# Substitutions in a minibinder against a Bacillus group-specific protein

The target is a group-specific protein from Bacillus, or possibly one domain of it.

Target sequence: MSKNANVLLSQIEIVIEITKNKQKEKEDPFYEDLLKRLNRLANYLQSNDYTNDGLESRRIKGAVRAYTDTGLVKSFDDPLLIELDKLETMLNEN

The starting binder has 92 residues: NVEIISDEEVARALRRGIYFIRAQGELDEIAKAFEKILERVEDEELKEDLKELIELLKNGDEDKAYKKLKEIFYKLAEENGFGDIFKIDDDD

The two are predicted to dock like this:
């Protein structure tokens, strides 16, 4: 596993934890779907199969825009909004 | 105890602002966030751009603020060579 993959996995776990906490506060299909996509990406990065890295990363791209469109965002300082945006940026840099 | 903000972090905040203003329209929330960011900026040109943005947000001029958000975002992306890494999905 590369050093870049370890950094990505750390950020993915941060986003997963925040998303789980929000799902506990208010169940919503958006959080459930996001968790599924994040877990798939994490499993991919932990595998030795590097042929799908672009595909699994695409499943997260656009999630920030999608989240802001849901009406679930209560403030501009929403931690899921901030950390998801950081993850999306990190995925685009690879 | 103020950390200097990177251009990448500013660009991300601008992108979130672009999405938030279209979805929520809470200009005062966005202005407050950029006031905090302004404290962490060293580049004088970027400071002036952000001050103009903050004034537009506080005045409630959504259309001009939206345009200014995009202007600063693309300027930063060009100056830093971000290319296609930092794209805005701003199509209706």
């Amino acid at each position: 596993m590369s050093k870049n993959a370890n950094v990505l996995l750390s950020q993915i776990e941060i986003v997963i934890e925040i998303t789980k906490n929000k799902q506990k506060e208010k169940e919503d299909p958006f959080y459930e779907d996001l968790l599924k996509r994040l877990n798939r990406l994490a499993n991919y990065l932990q595998s030795n199969d590097y042929t799908n890295d672009g595909l699994e990363s695409r499943r997260i791209k656009g999630a920030v825009r999608a989240y802001t469109d849901t009406g679930l965002v209560k403030s501009f300082d929403d931690p899921l909004l901030i950390e998801l945006d950081k993850l999306e940026t990190m995925l685009n840099e690879n | 105890n103020v950390e200097i903000i990177s251009d990448e972090e500013v660009a991300r905040a601008l992108r979130r602002g672009i999405y938030f203003i279209r979805a929520q329209g809470e200009l005062d929330e966005i202005a407050k966030a950029f006031e905090k960011i302004l404290e962490r900026v060293e580049d004088e040109e970027l400071k002036e751009d952000l001050k103009e943005l903050i004034e537009l947000l506080k005045n409630g001029d959504e259309d001009k603020a939206y345009k200014k958000l995009k202007e600063i975002f693309y300027k930063l992306a060009e100056e830093n060579g971000f290319g296609d890494i930092f794209k805005i999905d701003d199509d209706d």

The target site combines helical residues, including R65, D85, E88 and T89, with a loop running from V73 to D77. All structures and outcomes here are model predictions, not experimental results. Each round alters the incumbent, the best design so far, and every substitution is in the binder.

## Round 1: R15A, I85H, D89S

When these substitutions are applied, binding is predicted to weaken greatly. R15, on helix 1, forms a salt bridge with target D85 and a hydrogen bond with target T89, both impossible for alanine. In the binder's terminal loop, I85 rests against target N92 and E93, and D89 bonds through its backbone to target R65. No reliable complex emerges, and the blame cannot be divided.

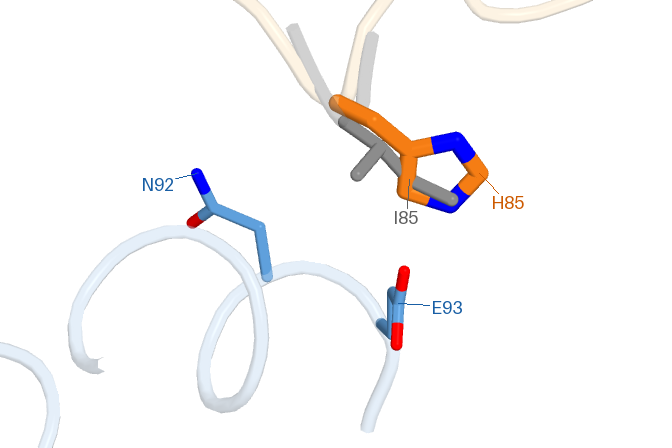
I85H beside target N92 and E93, with the old side chain gray, the new one orange and target residues blue. Only one of the repeated predictions is pictured each time, with dashes for its possible hydrogen bonds; the description keeps to bonds found in a majority of the models.

## Round 2: F20A

Against the incumbent, F20A computes as negative for binding. The helix 1 ring lies against target V73, S75 and F76. With alanine the docking becomes uncertain, suggesting that this loop needs a large side chain to cover it.

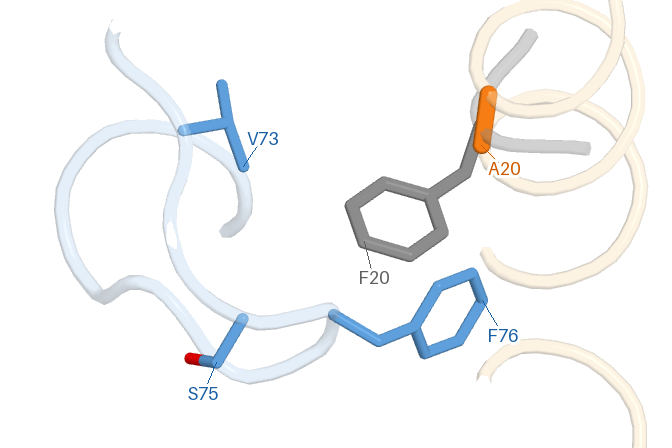
F20A beside target V73, S75 and F76.

## Round 3: E8R, K36R, F86L

Carrying these substitutions, the binder is expected to attach about as firmly as before. E8R turns a like-charge encounter with target E93 into a salt bridge, K36R keeps its bridge to target D77, and F86L still touches target T89. The extra charge pair brings no evident net benefit, and the incumbent stays.

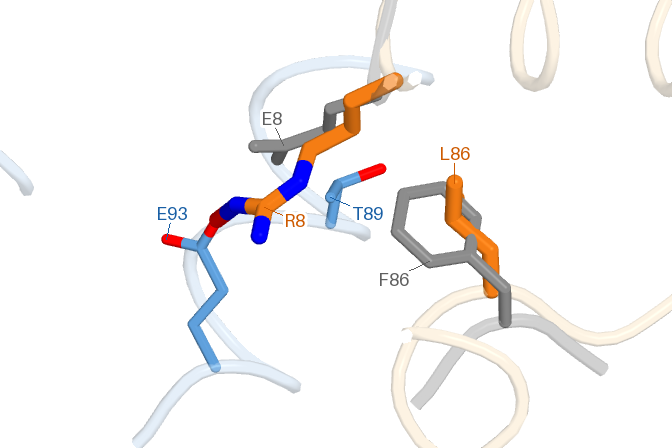
E8R and F86L with target T89 and E93.

## Round 4: R12K, R15E

The predicted verdict on this pair is a loss. R12 lies against target D85, K86 and T89. The variant has no dependable placement; plausibly glutamate at binder position 15 repels target D85, though R12K may contribute.

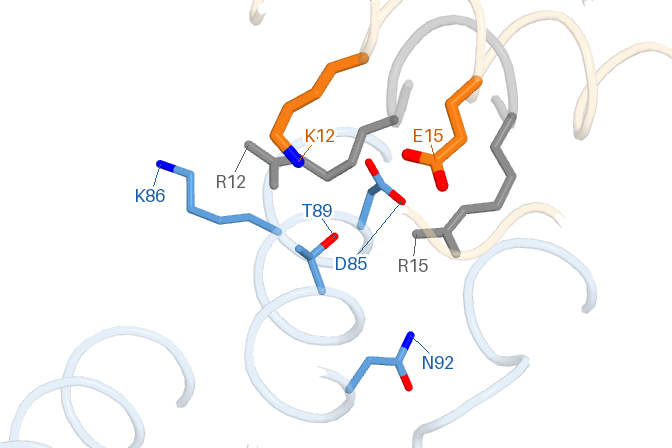
R12K and R15E with target D85, K86, T89 and N92.

## Round 5: R16K, A23S, D90E

The binder bearing these substitutions is modelled to engage less tightly than the incumbent. R16, on helix 1, lies across target F76, L81 and I82 and pairs with target D85, whereas A23 and D90 only graze the target. Lysine preserves the charge but changes the shape. With the complex unresolved, no single cause can be assigned.

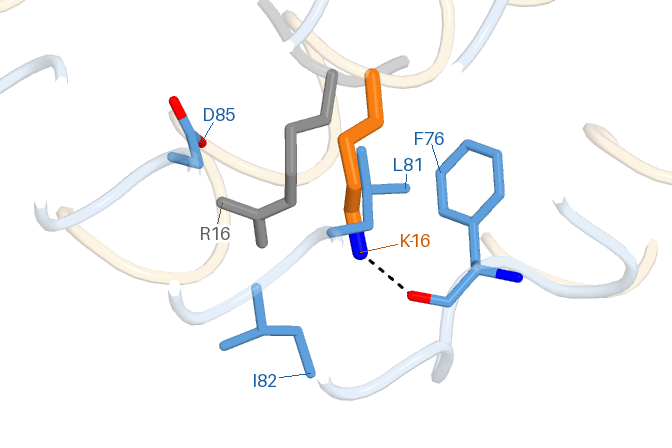
R16K with target F76, L81, I82 and D85.

## Round 6: R12A, R15N, R16H

With these substitutions, predicted binding weakens sharply. All three arginines contact target D85, two through salt bridges, and no convincing arrangement survives their replacement. Stripping so much positive charge from opposite an aspartate is a likely reason.

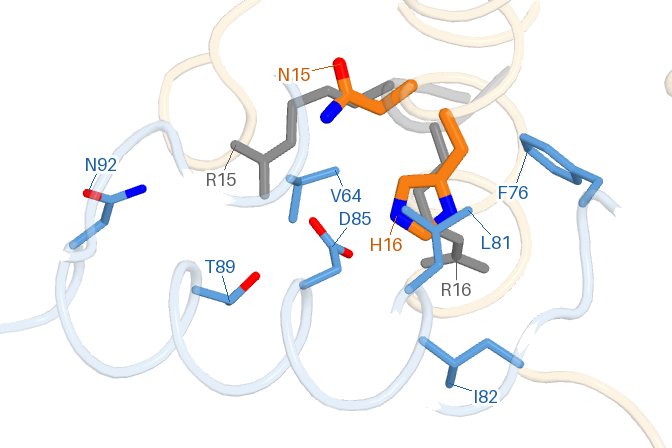
R16H and R15N with target residues including F76, D85 and T89.

## Round 7: F20Y, A23N, E29F

This combination computes as unfavorable relative to the incumbent. E29, on helix 2, touches target S75 and hydrogen-bonds to the backbone of target F76, a bond phenylalanine's side chain cannot make. Binder positions 20 and 23 also grow and become more polar. The docking is too uncertain to separate these effects.

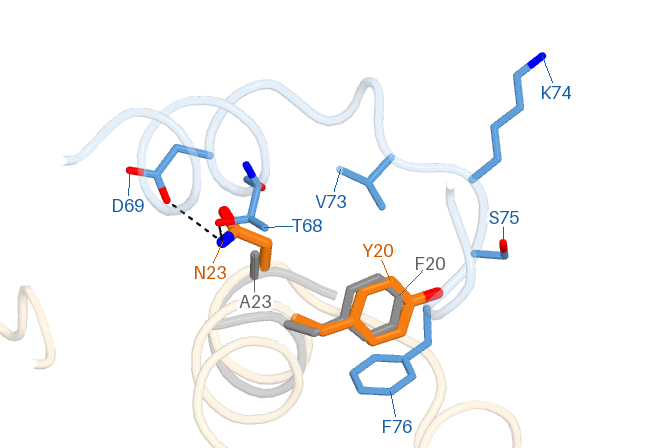
F20Y and A23N beside target T68, D69 and V73 to F76.

## Round 8: R15N, Y19R, I30E

Carrying this set, the binder is predicted to hold far less firmly. Y19 normally covers target V64, R65 and T68, and I30 meets target F76. No trustworthy complex forms. Each change is suspect: a lost salt bridge, a positive charge near target R65, and an acid against an aromatic ring.

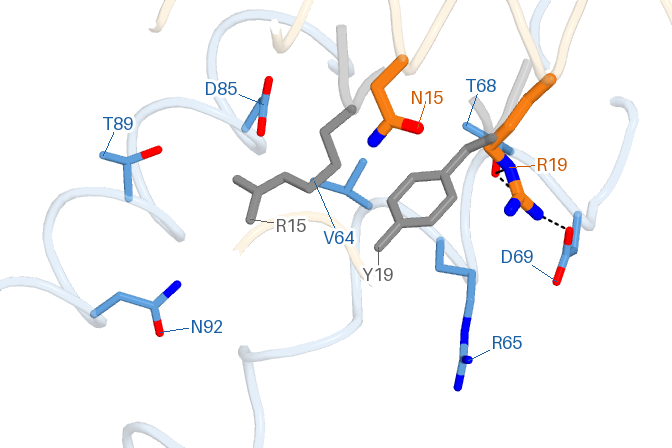
Y19R and R15N with target residues including R65, T68 and D85.

## Round 9: E8V, R12G, I72A

The computed verdict here is a loss. The changes remove E8's like charge near target E93, R12's side chain and much of I72, a helix 4 residue with no lasting target contact. The model cannot place the variant securely, and the contacts do not identify why.

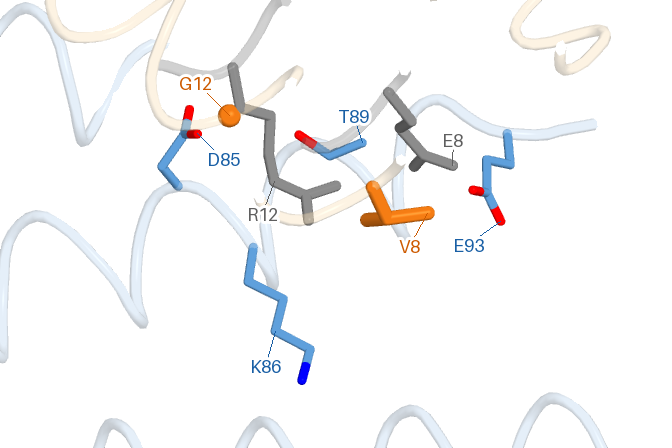
R12G and E8V with target D85, K86, T89 and E93.

## Round 10: R16L

The R16L binder is expected to engage about as tightly as the incumbent, which is retained. Leucine still contacts target F76, L81 and D85, but loses target I82 and the salt bridge. Binder R12 now pairs with target D85, while R15 and E29 each lose a hydrogen bond. Nonpolar packing apparently suffices at position 16, at least when a neighbor supplies the charge.

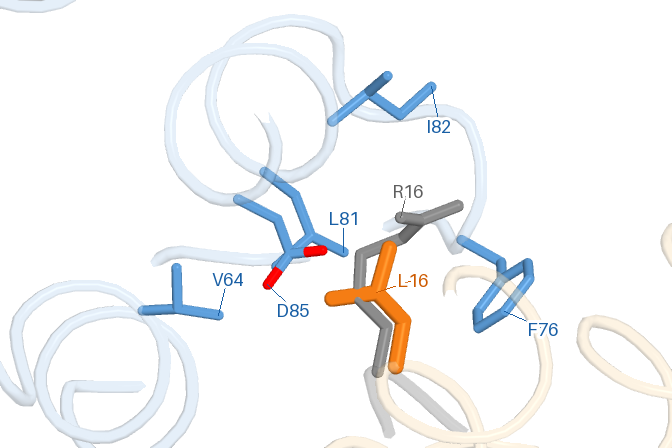
R16L with target V64, F76, L81, I82 and D85.

## Round 11: F20Y

When F20Y is applied alone, predicted binding strengthens, making this the new incumbent. Tyrosine keeps the ring contacts with target V73, S75 and F76 and adds a hydrogen bond to the F76 backbone, the probable source of the gain. Round 7's loss therefore seems to involve its other substitutions.

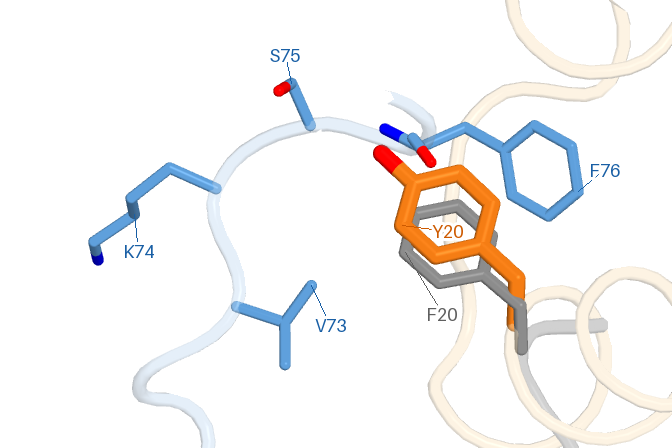
F20Y beside target V73, K74, S75 and F76.

## Round 12: Y20F, Q24V, E62K

Computed against the incumbent, this trio is positive for binding and is carried forward. Position 20 gives up its hydrogen bond but keeps its packing, V24 newly brushes target T68 and V73, and K62 on helix 4 makes no regular contact. Binder R15 gains a salt bridge to target E88, and E29 a hydrogen bond to target S75. No substitution can be credited alone, but the tyrosine hydroxyl appears dispensable here.

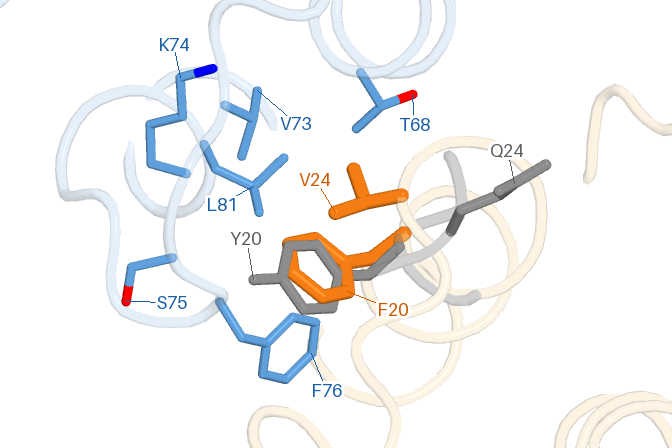
Y20F and Q24V with target residues including T68, V73 and F76.

## Round 13: G17K, Y19P

Carrying this pair, the binder should attach much less firmly, by prediction. G17 sits just within reach of target F76, where lysine may be crowded. Proline removes Y19's ring from target V64, R65 and T68 and probably distorts helix 1. No credible docking is found.

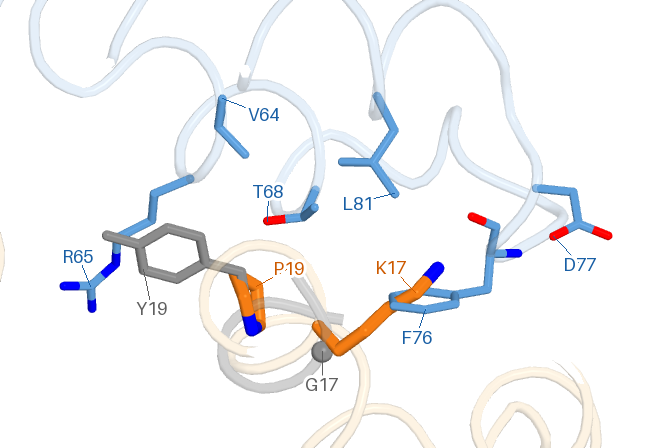
Y19P and G17K laid onto the earlier design's pose, with target residues including R65, T68 and F76.

## Round 14: V2P, R12G

The predicted verdict is a gain, and both substitutions enter the incumbent. Position 2 stays clear of the target. Glycine surrenders R12's contact with target K86 and its hydrogen bond to target T89. Binder R15 takes over that bond but loses its bridge to target E88, and binder D84 settles against target N92. These trades do not clearly explain the gain, although R12 evidently can be spared.

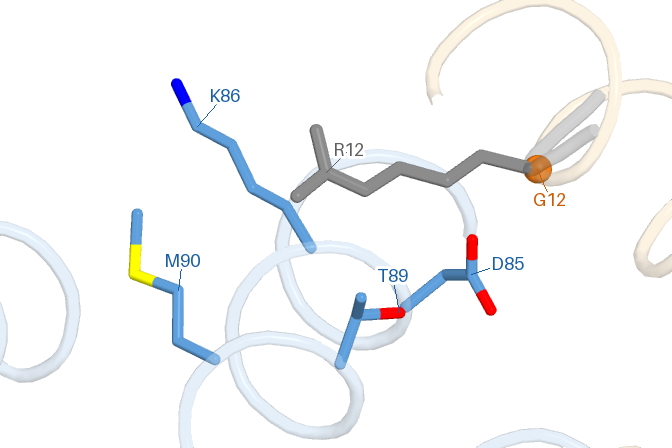
R12G with target D85, K86, T89 and M90.

## Round 15: G12R, R22S, D84T

The binder bearing these substitutions is modelled to engage far less tightly. Restored R12 lies against target D85 and K86. R22S removes a like charge near target R65, and D84T loses contact with target N92. Binder I85 and D89 also lose their packing against target T89 and R65, respectively. Earlier incumbents tolerated R12, so a loosened terminal loop is a plausible explanation.

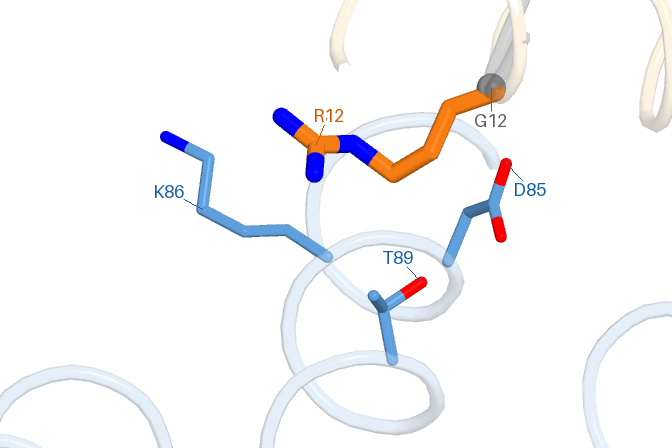
G12R with target D85, K86 and T89.

## Round 16: I30L, F73L, I85S

When these substitutions are applied, binding is expected to strengthen, and all are kept. L30 still meets target F76, and binder L73 stays off the interface. S85 exchanges packing against target T89 and E93 for a backbone hydrogen bond to target N92. Binder R15 regains its bridge to target E88, and V24 closes on target V73. The credit belongs to the group.

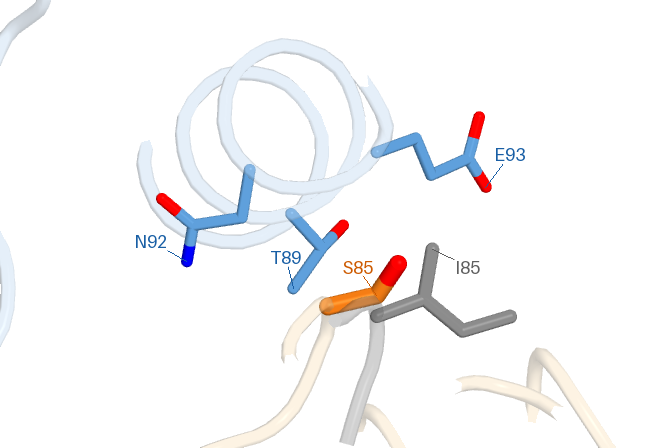
I85S with target T89, N92 and E93.

## Round 17: G17A

G17A computes as roughly flat for binding and is not adopted. The methyl group packs against target F76, but binder E29 now lies near the like charge of target D77, perhaps offsetting any benefit.

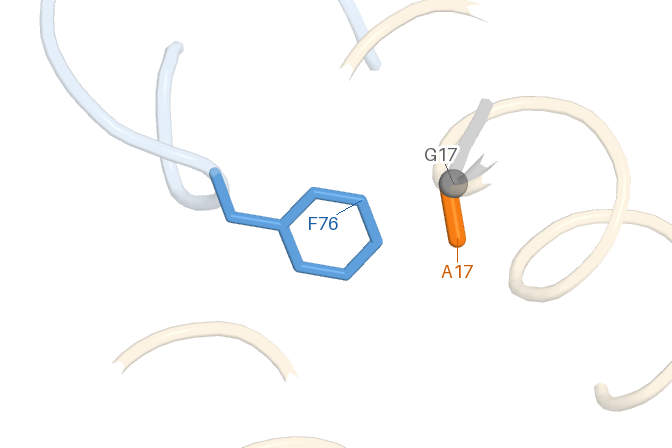
G17A beside target F76.

## The resulting design

The best design comes from round 16 and carries V2P, R12G, Q24V, I30L, E62K, F73L and I85S. Its interface is modelled confidently, and its predicted binding is far better than the start's.

Final sequence: NPEIISDEEVAGALRRGIYFIRAVGELDELAKAFEKILERVEDEELKEDLKELIELLKNGDKDKAYKKLKEILYKLAEENGFGDSFKIDDDD

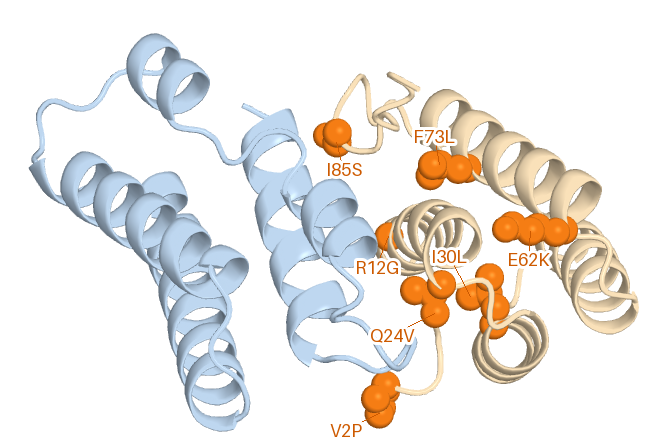
The whole final complex, with the target pale blue, the binder pale orange and side chains that differ from the start as orange spheres.

## What the target wants

The predictions favor nonpolar cover for the target loop around F76. Binder position 20 suits an aromatic ring, phenylalanine or tyrosine, supported by V24, L30 and A33, while E29 hydrogen-bonds to the loop. Binder Y19 covers target V64, R65 and T68.

Opposite target D85 and E88, the predictions favor arginine at binder position 15: every variant replacing it fares worse, though none changes it alone. Position 16 appears to need a side chain that packs against target F76 and L81; arginine serves, as does leucine with R12 present. In the binder's terminal loop, D89 and D92 pair with target R65, and S85 bonds to target N92.

The predictions discourage shrinking position 20 to alanine and, less directly, putting proline at position 19, placing an acid opposite target D85 or stripping helix 1 of its positive charge. An added salt bridge or a removed repulsion does not by itself guarantee a predicted gain.